The binder covers a patch of dCTP deaminase where strands, loops and a short helix present hydrophobic side chains among serines and arginines. It is an 83-residue minibinder that lays two helices across this surface. All structures and binding effects here are computed, not measured.

Target sequence: MILSDEEIKRLIEEKDLIKNFIDLDIQLQPASFDLTLAKVFEFESNGSLDFDNSERKIAERKEIEFKNDWVFLKEGSYLIMFNEIVKIPKDLIALVRPRSSLLRNGASIFSSLWDPGYEGRSLVLLVVFNENGIKLKKNARIAQMIFLKLEEESRKEYRGIYQKENV

Starting binder sequence: GQDRPVSRRDAYEMLQALDEKAEQSKDKEKAAIYYLMEAAVGIGMYADPASLNDPNSLIYQILKSLAAEVGEDYDEFLAKVRQ

Modelled complex:
């Protein structure tokens, strides 16, 4: 079941579901919460993945600074960080979709799901498909987080390397 | 080949089509399903693009189920986008 605005708001107040947002009334949507752009990074190295993570290497990144609160991104792949810190309860997962305005400007967000028990200031993949690029302003609302309730509480919690990231 | 993995361009076009369907939907529950499909496409592209058209993958099965919820066939949707 997708959480409504009242359920999201209640969990913000009672469980710190989302913190460090800019404006609750603007960002809270009927069935989602808008996430805002904090930082943009470009990739600086390769990475590696394996089955047991013993050889996992996370690609290095370089921040692209805003100039007069704007950044211009040419066609390509980037990491972005949101302003918001999310704390996912044991009975929820979260997903992110790009805002329609981002898609209509020729860019999209790709991400994993947010596990039960995750807490952090997340990064997601941004891909710019528009050959003319895109301008993004600091704090632009670029994605929407959707929360799904599990039928039963998860027995496992997030124990990955990104726990408490960027907080 | 029609069995090729979903490309970044394919995924972008899928997202555009899903977003248009969501925005035009009079039924807010159907719109939410389309937005969930956008998120699922994003997960597939983030994790393994081949999963988006692999009948044995979890992401494909989720997308097929979500499409059915709004009265659509995911395989037809994917075929139309890739044409």
């Amino acid at each position: 079941m997708i959480l409504s605005d009242e359920e999201i708001k209640r969990l913000i107040e009672e469980k710190d579901l989302i913190k460090n947002f800019i404006d609750l009334d603007i960002q809270l949507q009927p069935a989602s919460f808008d996430l805002t752009l904090a930082k943009v990074f470009e990739f600086e190295s390769n990475g590696s993945l394996d089955f047991d993570n013993s050889e996992r290497k996370i690609a290095e990144r370089k921040e692209i600074e805003f100039k007069n609160d704007w950044v211009f991104l040419k066609e390509g792949s980037y990491l972005i960080m949101f302003n918001e810190i999310v704390k996912i309860p044991k009975d929820l997962i979260a997903l992110v979709r790009p805002r329609s305005s981002l898609l209509r400007n020729g860019a999209s967000i790709f991400s994993s799901l947010w596990d039960p028990g995750y807490e952090g200031r997340s990064l997601v993949l941004l891909v710019v498909f528009n050959e003319n690029g895109i301008k993004l302003k600091k704090n632009a609302r670029i994605a929407q987080m959707i929360f799904l309730k599990l039928e039963e509480e998860s027995r496992k919690e997030y124990r990955g390397i990104y726990q408490k990231e960027n907080v | 080949g029609q069995d090729r993995p979903v490309s970044r361009r394919d995924a972008y076009e899928m997202l555009q089509a899903l977003d248009e369907k969501a925005e035009q939907s009079k039924d807010k529950e159907k719109a939410a399903i389309y937005y969930l499909m956008e998120a699922a496409v994003g997960i597939g592209m983030y994790a393994d693009p081949a999963s988006l058209n692999d009948p044995n993958s979890l992401i494909y099965q989720i997308l097929k189920s979500l499409a059915a919820e709004v009265g659509e066939d995911y395989d037809e949707f994917l075929a139309k986008v890739r044409q």

Each round makes replacements in the binder and is compared with the working design, the best so far.

## Round 1

Binder Q16 touches target L103 and hydrogen-bonds to its backbone, while A32 grazes target I2. Do Q16L and A32N help or hurt?

They are predicted to help, and both are kept. L16 rests on L103 without the hydrogen bond, and N32 sits more firmly against I2. Better packing at either site may be responsible.

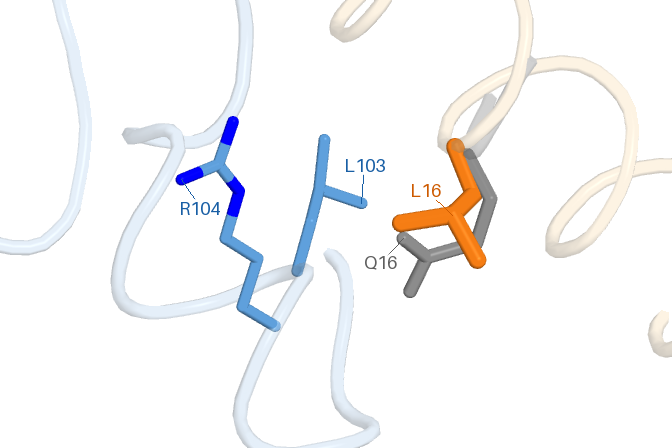
Q16L beside target L103 and R104, with the old side chain gray, the new one orange and target residues blue. Each close-up shows one of several predicted models, with close polar atoms joined by dashes; a bond that most other predictions lack is treated as absent in the text.

## Round 2

Binder R8 hydrogen-bonds to target S77 and touches F129; A47 has no steady partner. Does the R8A/A47E variant lose affinity?

No, predicted affinity rises greatly, and both replacements carry forward. A8 still touches F129, E47 hydrogen-bonds to target S112, and binder Y12 gains target A107. The new contacts plausibly outweigh the lost bond.

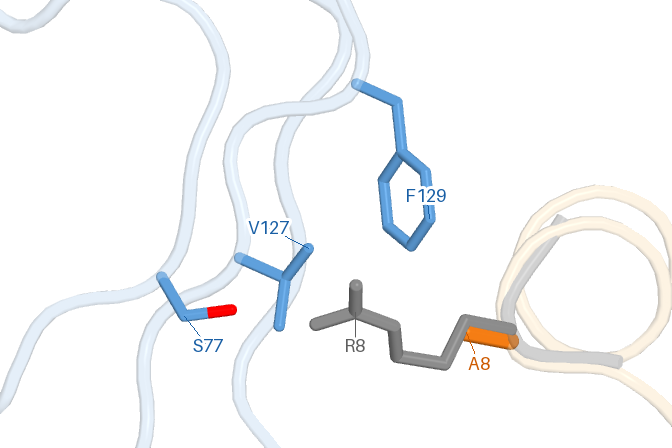
R8A near target S77, V127 and F129.

## Round 3

In the binder's second helix, L36 meets target I2 and I43 meets target S112. Would L36R with I43L make the binder better?

Probably not; it looks far worse and is dropped. R36 still touches I2 and L43 adds target L95 and L113, but binder Y46 loses target L125. A charge in the hydrophobic surroundings of position 36 may be costly.

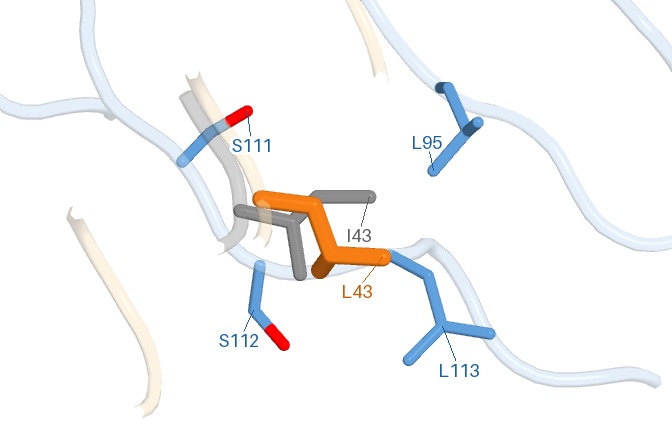
I43L among target L95, S112 and L113.

## Round 4

Binder L36 leans on target I2, and E38 forms a salt bridge with target R97. How do L36V and E38R alter recognition of the target?

Predicted recognition worsens sharply, so neither stays. The variant cannot be placed reliably, leaving its contacts unknown, though repulsion between binder R38 and target R97 is plausible.

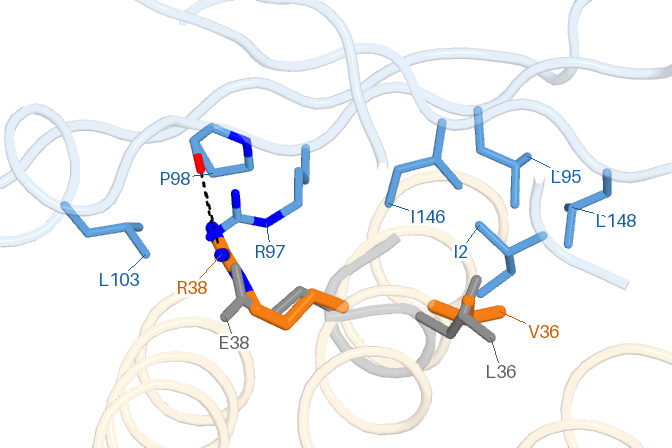
E38R and L36V with target I2, L95 and R97.

## Round 5

Binder A11 touches target F110, and E47 hydrogen-bonds to target S112. Do A11T and E47W help or hurt?

They hurt in the prediction and are discarded. W47 keeps the bond and reaches target L113, but T11 only brushes F110 and binder Y46 loses target L125. The added bulk may disturb a close fit.

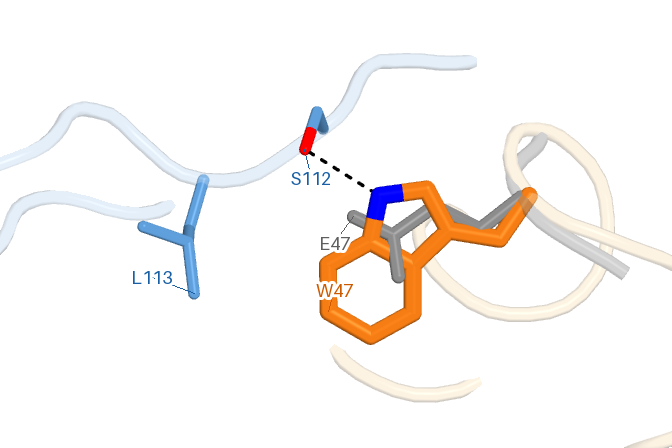
E47W beside target S112 and L113.

## Round 6

Binder M45 lies against target F110, while Y46 spans target F110, S111, S112 and L125. Does the M45F/Y46A variant lose affinity?

Yes, modelled affinity falls, and the working design stands. F45 retains F110, but A46 reaches only F110 and S111, suggesting that the tyrosine ring supplies useful packing.

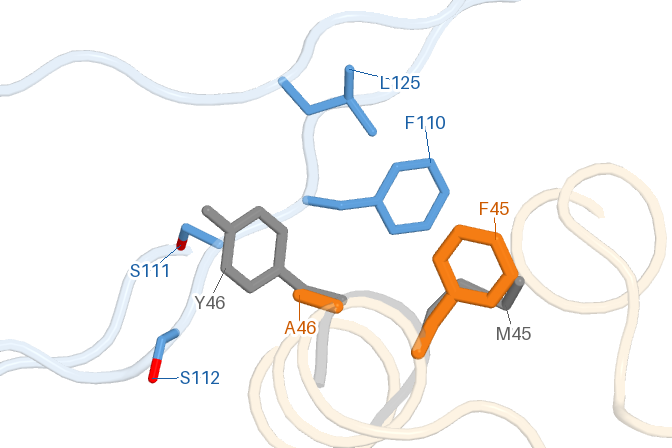
Y46A and M45F against target F110, S111, S112 and L125.

## Round 7

Binder D19 forms a salt bridge with target R97 and a hydrogen bond with target S100; Y46 covers the patch around target F110. Would D19Y with Y46I improve the binder?

Probably not; it looks much worse and is set aside. I46 keeps the old partners. Y19 touches target S100 and R104 but makes neither polar link, and binder E23 loses its bond to S100. This broken network is the likelier cause.

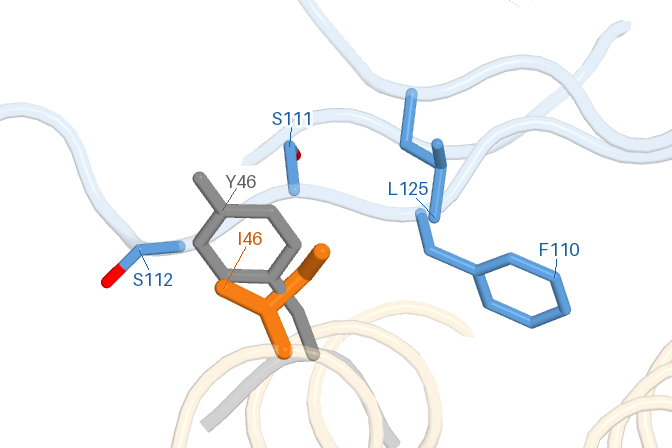
Y46I facing target F110, S111, S112 and L125.

## Round 8

Binder A8 contacts target F129, and Y35 lies along target R97. How do A8F and Y35D alter recognition?

Computed recognition is essentially unchanged, and neither is adopted. F8 adds target F110, L125 and V127, and D35 forms a salt bridge with R97, while binder A11 loses F110. The contacts do not explain why these additions bring no gain.

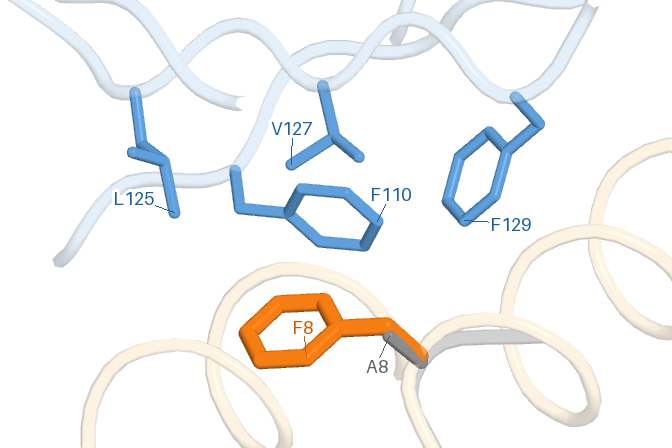
A8F among target F110, L125, V127 and F129.

## Round 9

Binder I43 and Y46 both touch target S112, with Y46 also covering target F110, S111 and L125. Do I43E and Y46L help or hurt?

They are expected to hurt badly and are dropped. E43 makes a backbone hydrogen bond with target S111, but L46 loses F110 and L125, and binder E47 loses its bond to S112. Reduced packing and a partly buried charge could both contribute.

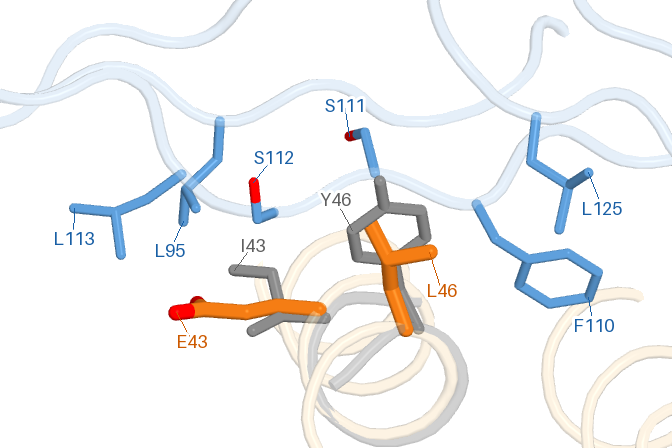
Y46L and I43E near target F110, S111, S112 and L113.

## Round 10

Binder L16 rests on target L103, and L36 on target I2. Does the L16I/L36A variant lose affinity?

Yes, the predicted loss is large, so both leucines remain. I16 still meets L103, but A36 only skims target I2 and I146, and binder R9 loses a hydrogen bond to target F129. Alanine may leave a hydrophobic gap, or branched isoleucine may shift the first helix.

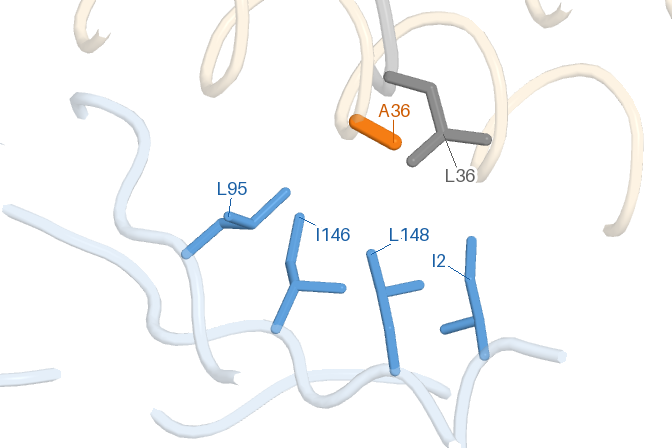
L36A opposite target I2, L95, I146 and L148.

## Round 11

Binder E38 pairs with target R97, and neighbouring A39 sits against target L95. Would E38R with A39L make the binder better?

Probably not; it looks far worse, and neither is retained. No dependable binding arrangement emerges. Charge repulsion is again a candidate, as is crowding by the larger leucine.

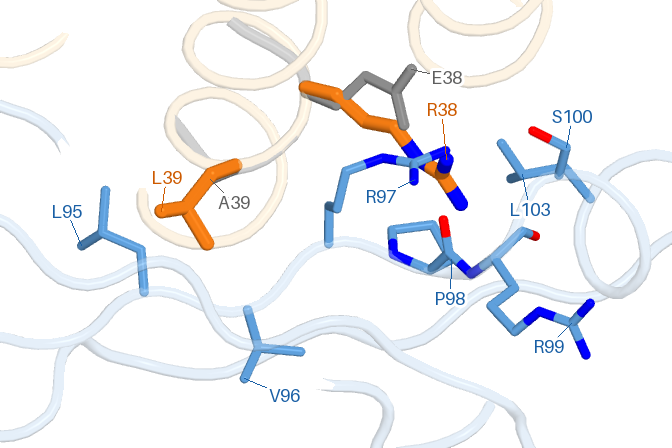
E38R and A39L, laid onto the earlier design's pose, near target L95, V96 and R97.

## Round 12

Binder L15 touches target L103 and F110, while Y35 touches target R97. How do L15W and Y35W alter recognition?

Modelled recognition worsens, and the pair is rejected. W35 keeps R97 and W15 adds target P98 and S108, but binder A11, Y12 and E23 lose contacts. Tryptophan may push the first helix out of place.

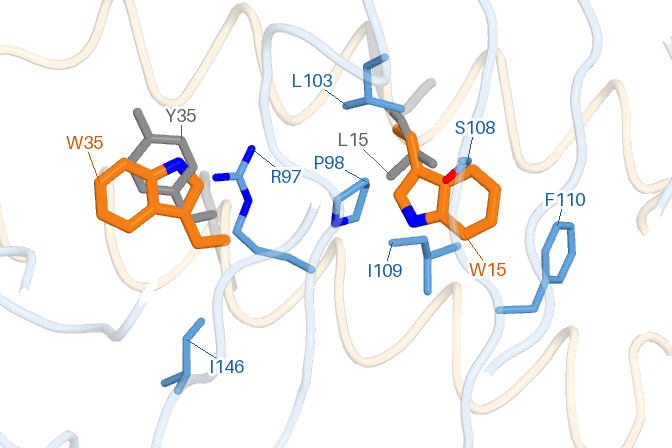
L15W and Y35W with target R97, P98, L103 and F110.

## Round 13

Binder D3, in a loop, has no lasting target contact; R9 touches target F129 and hydrogen-bonds to its backbone. Do D3E and R9K help or hurt?

Neither, by prediction, so the working design stays. E3 remains unengaged and K9 merely grazes F129, suggesting that the hydrogen bond is dispensable.

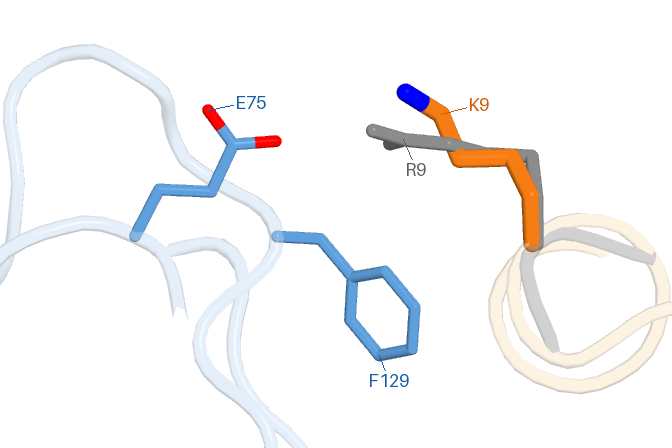
R9K near target E75 and F129.

## Round 14

Binder Y12 hydrogen-bonds to the backbone of target L103 and also touches G106, A107 and F129; E38 pairs with target R97. Does the Y12L/E38D variant lose affinity?

Yes, computed affinity drops steeply, and neither carries forward. D38 preserves the salt bridge, but L12 retains only F129, and binder A11, I43 and Y46 lose contacts. Losing the tyrosine probably matters, although the shorter acid may contribute.

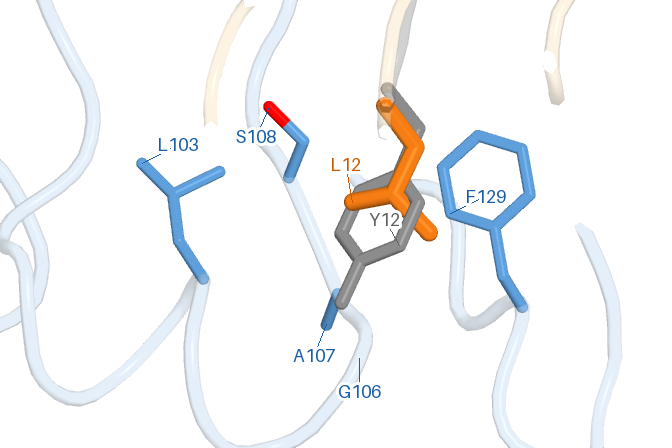
Y12L beside target L103, G106, A107 and F129.

## Round 15

Binder L15 lies against target L103 and F110, and A39 against target L95. Would L15Q with A39G improve the binder?

Probably, yes, and both join the working design. Q15 keeps those partners, adds target P98 and hydrogen-bonds to target S108. G39 makes only faint contact, while binder I43 moves from target S112 to L95 and L113. The new bond, the extra room or both may account for the gain.

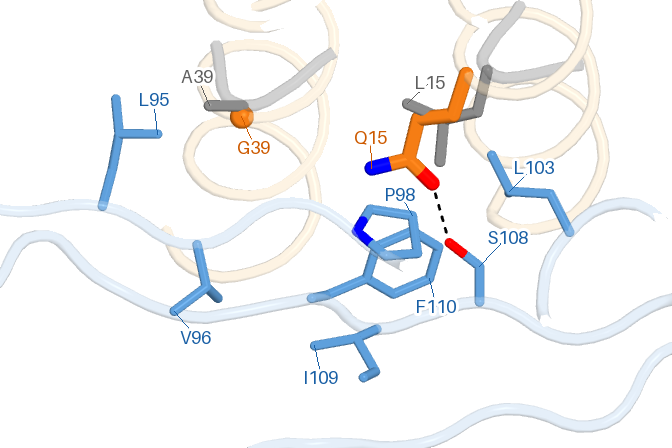
L15Q and A39G among target L95, P98, L103, S108 and F110.

## Round 16

Binder E38 forms its salt bridge with target R97, and M45 touches target F110. How do E38Q and M45I alter recognition?

Predicted recognition is about the same, and neither is taken up. Q38 hydrogen-bonds to R97, I45 keeps F110, and binder E23 gains a salt bridge with target R104. A neutral partner for R97 apparently suffices here.

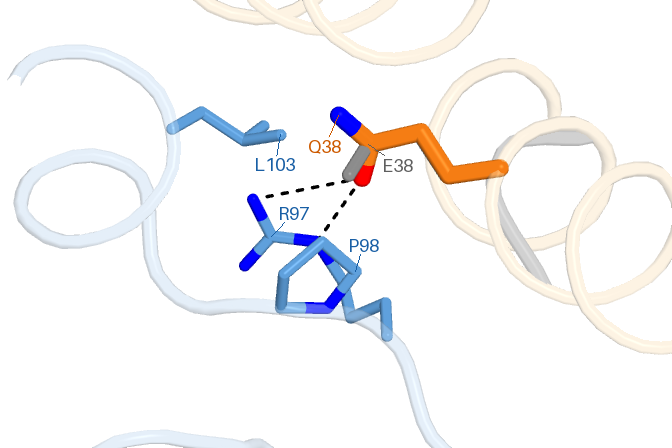
E38Q beside target R97, P98 and L103.

## What the target wants

The best design carries R8A, L15Q, Q16L, A32N, A39G and A47E, and is predicted to be far better than the start, with a confidently modelled interface.

Final binder sequence: GQDRPVSARDAYEMQLALDEKAEQSKDKEKANIYYLMEGAVGIGMYEDPASLNDPNSLIYQILKSLAAEVGEDYDEFLAKVRQ

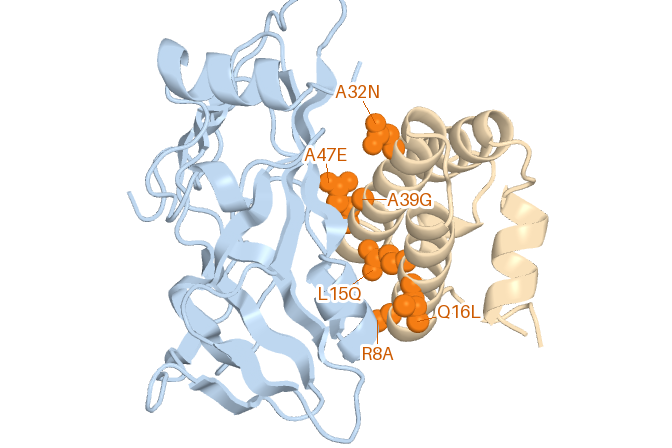
The final complex, with the target pale blue, the binder pale orange and side chains that differ from the start as orange spheres.

Because replacements come in pairs, individual preferences are inferences. On the binder's first helix, the predictions favor tyrosine at 12 and leucine at 16 around target L103, glutamine at 15 reaching target S108, and aspartate at 19 facing target R97 and S100. On the second, they favor leucine at 36 and isoleucine at 43 near target L95, glutamate or glutamine at 38, tyrosine at 46 over target F110, and glutamate at 47 bonding to target S112.

Binder positions 8, 9, 35 and 45 appear more tolerant. The predictions disfavor arginine at 36 or 38, a charge at 43, smaller side chains at 12, 36 or 46, and added bulk at 11, 15, 19 or 39.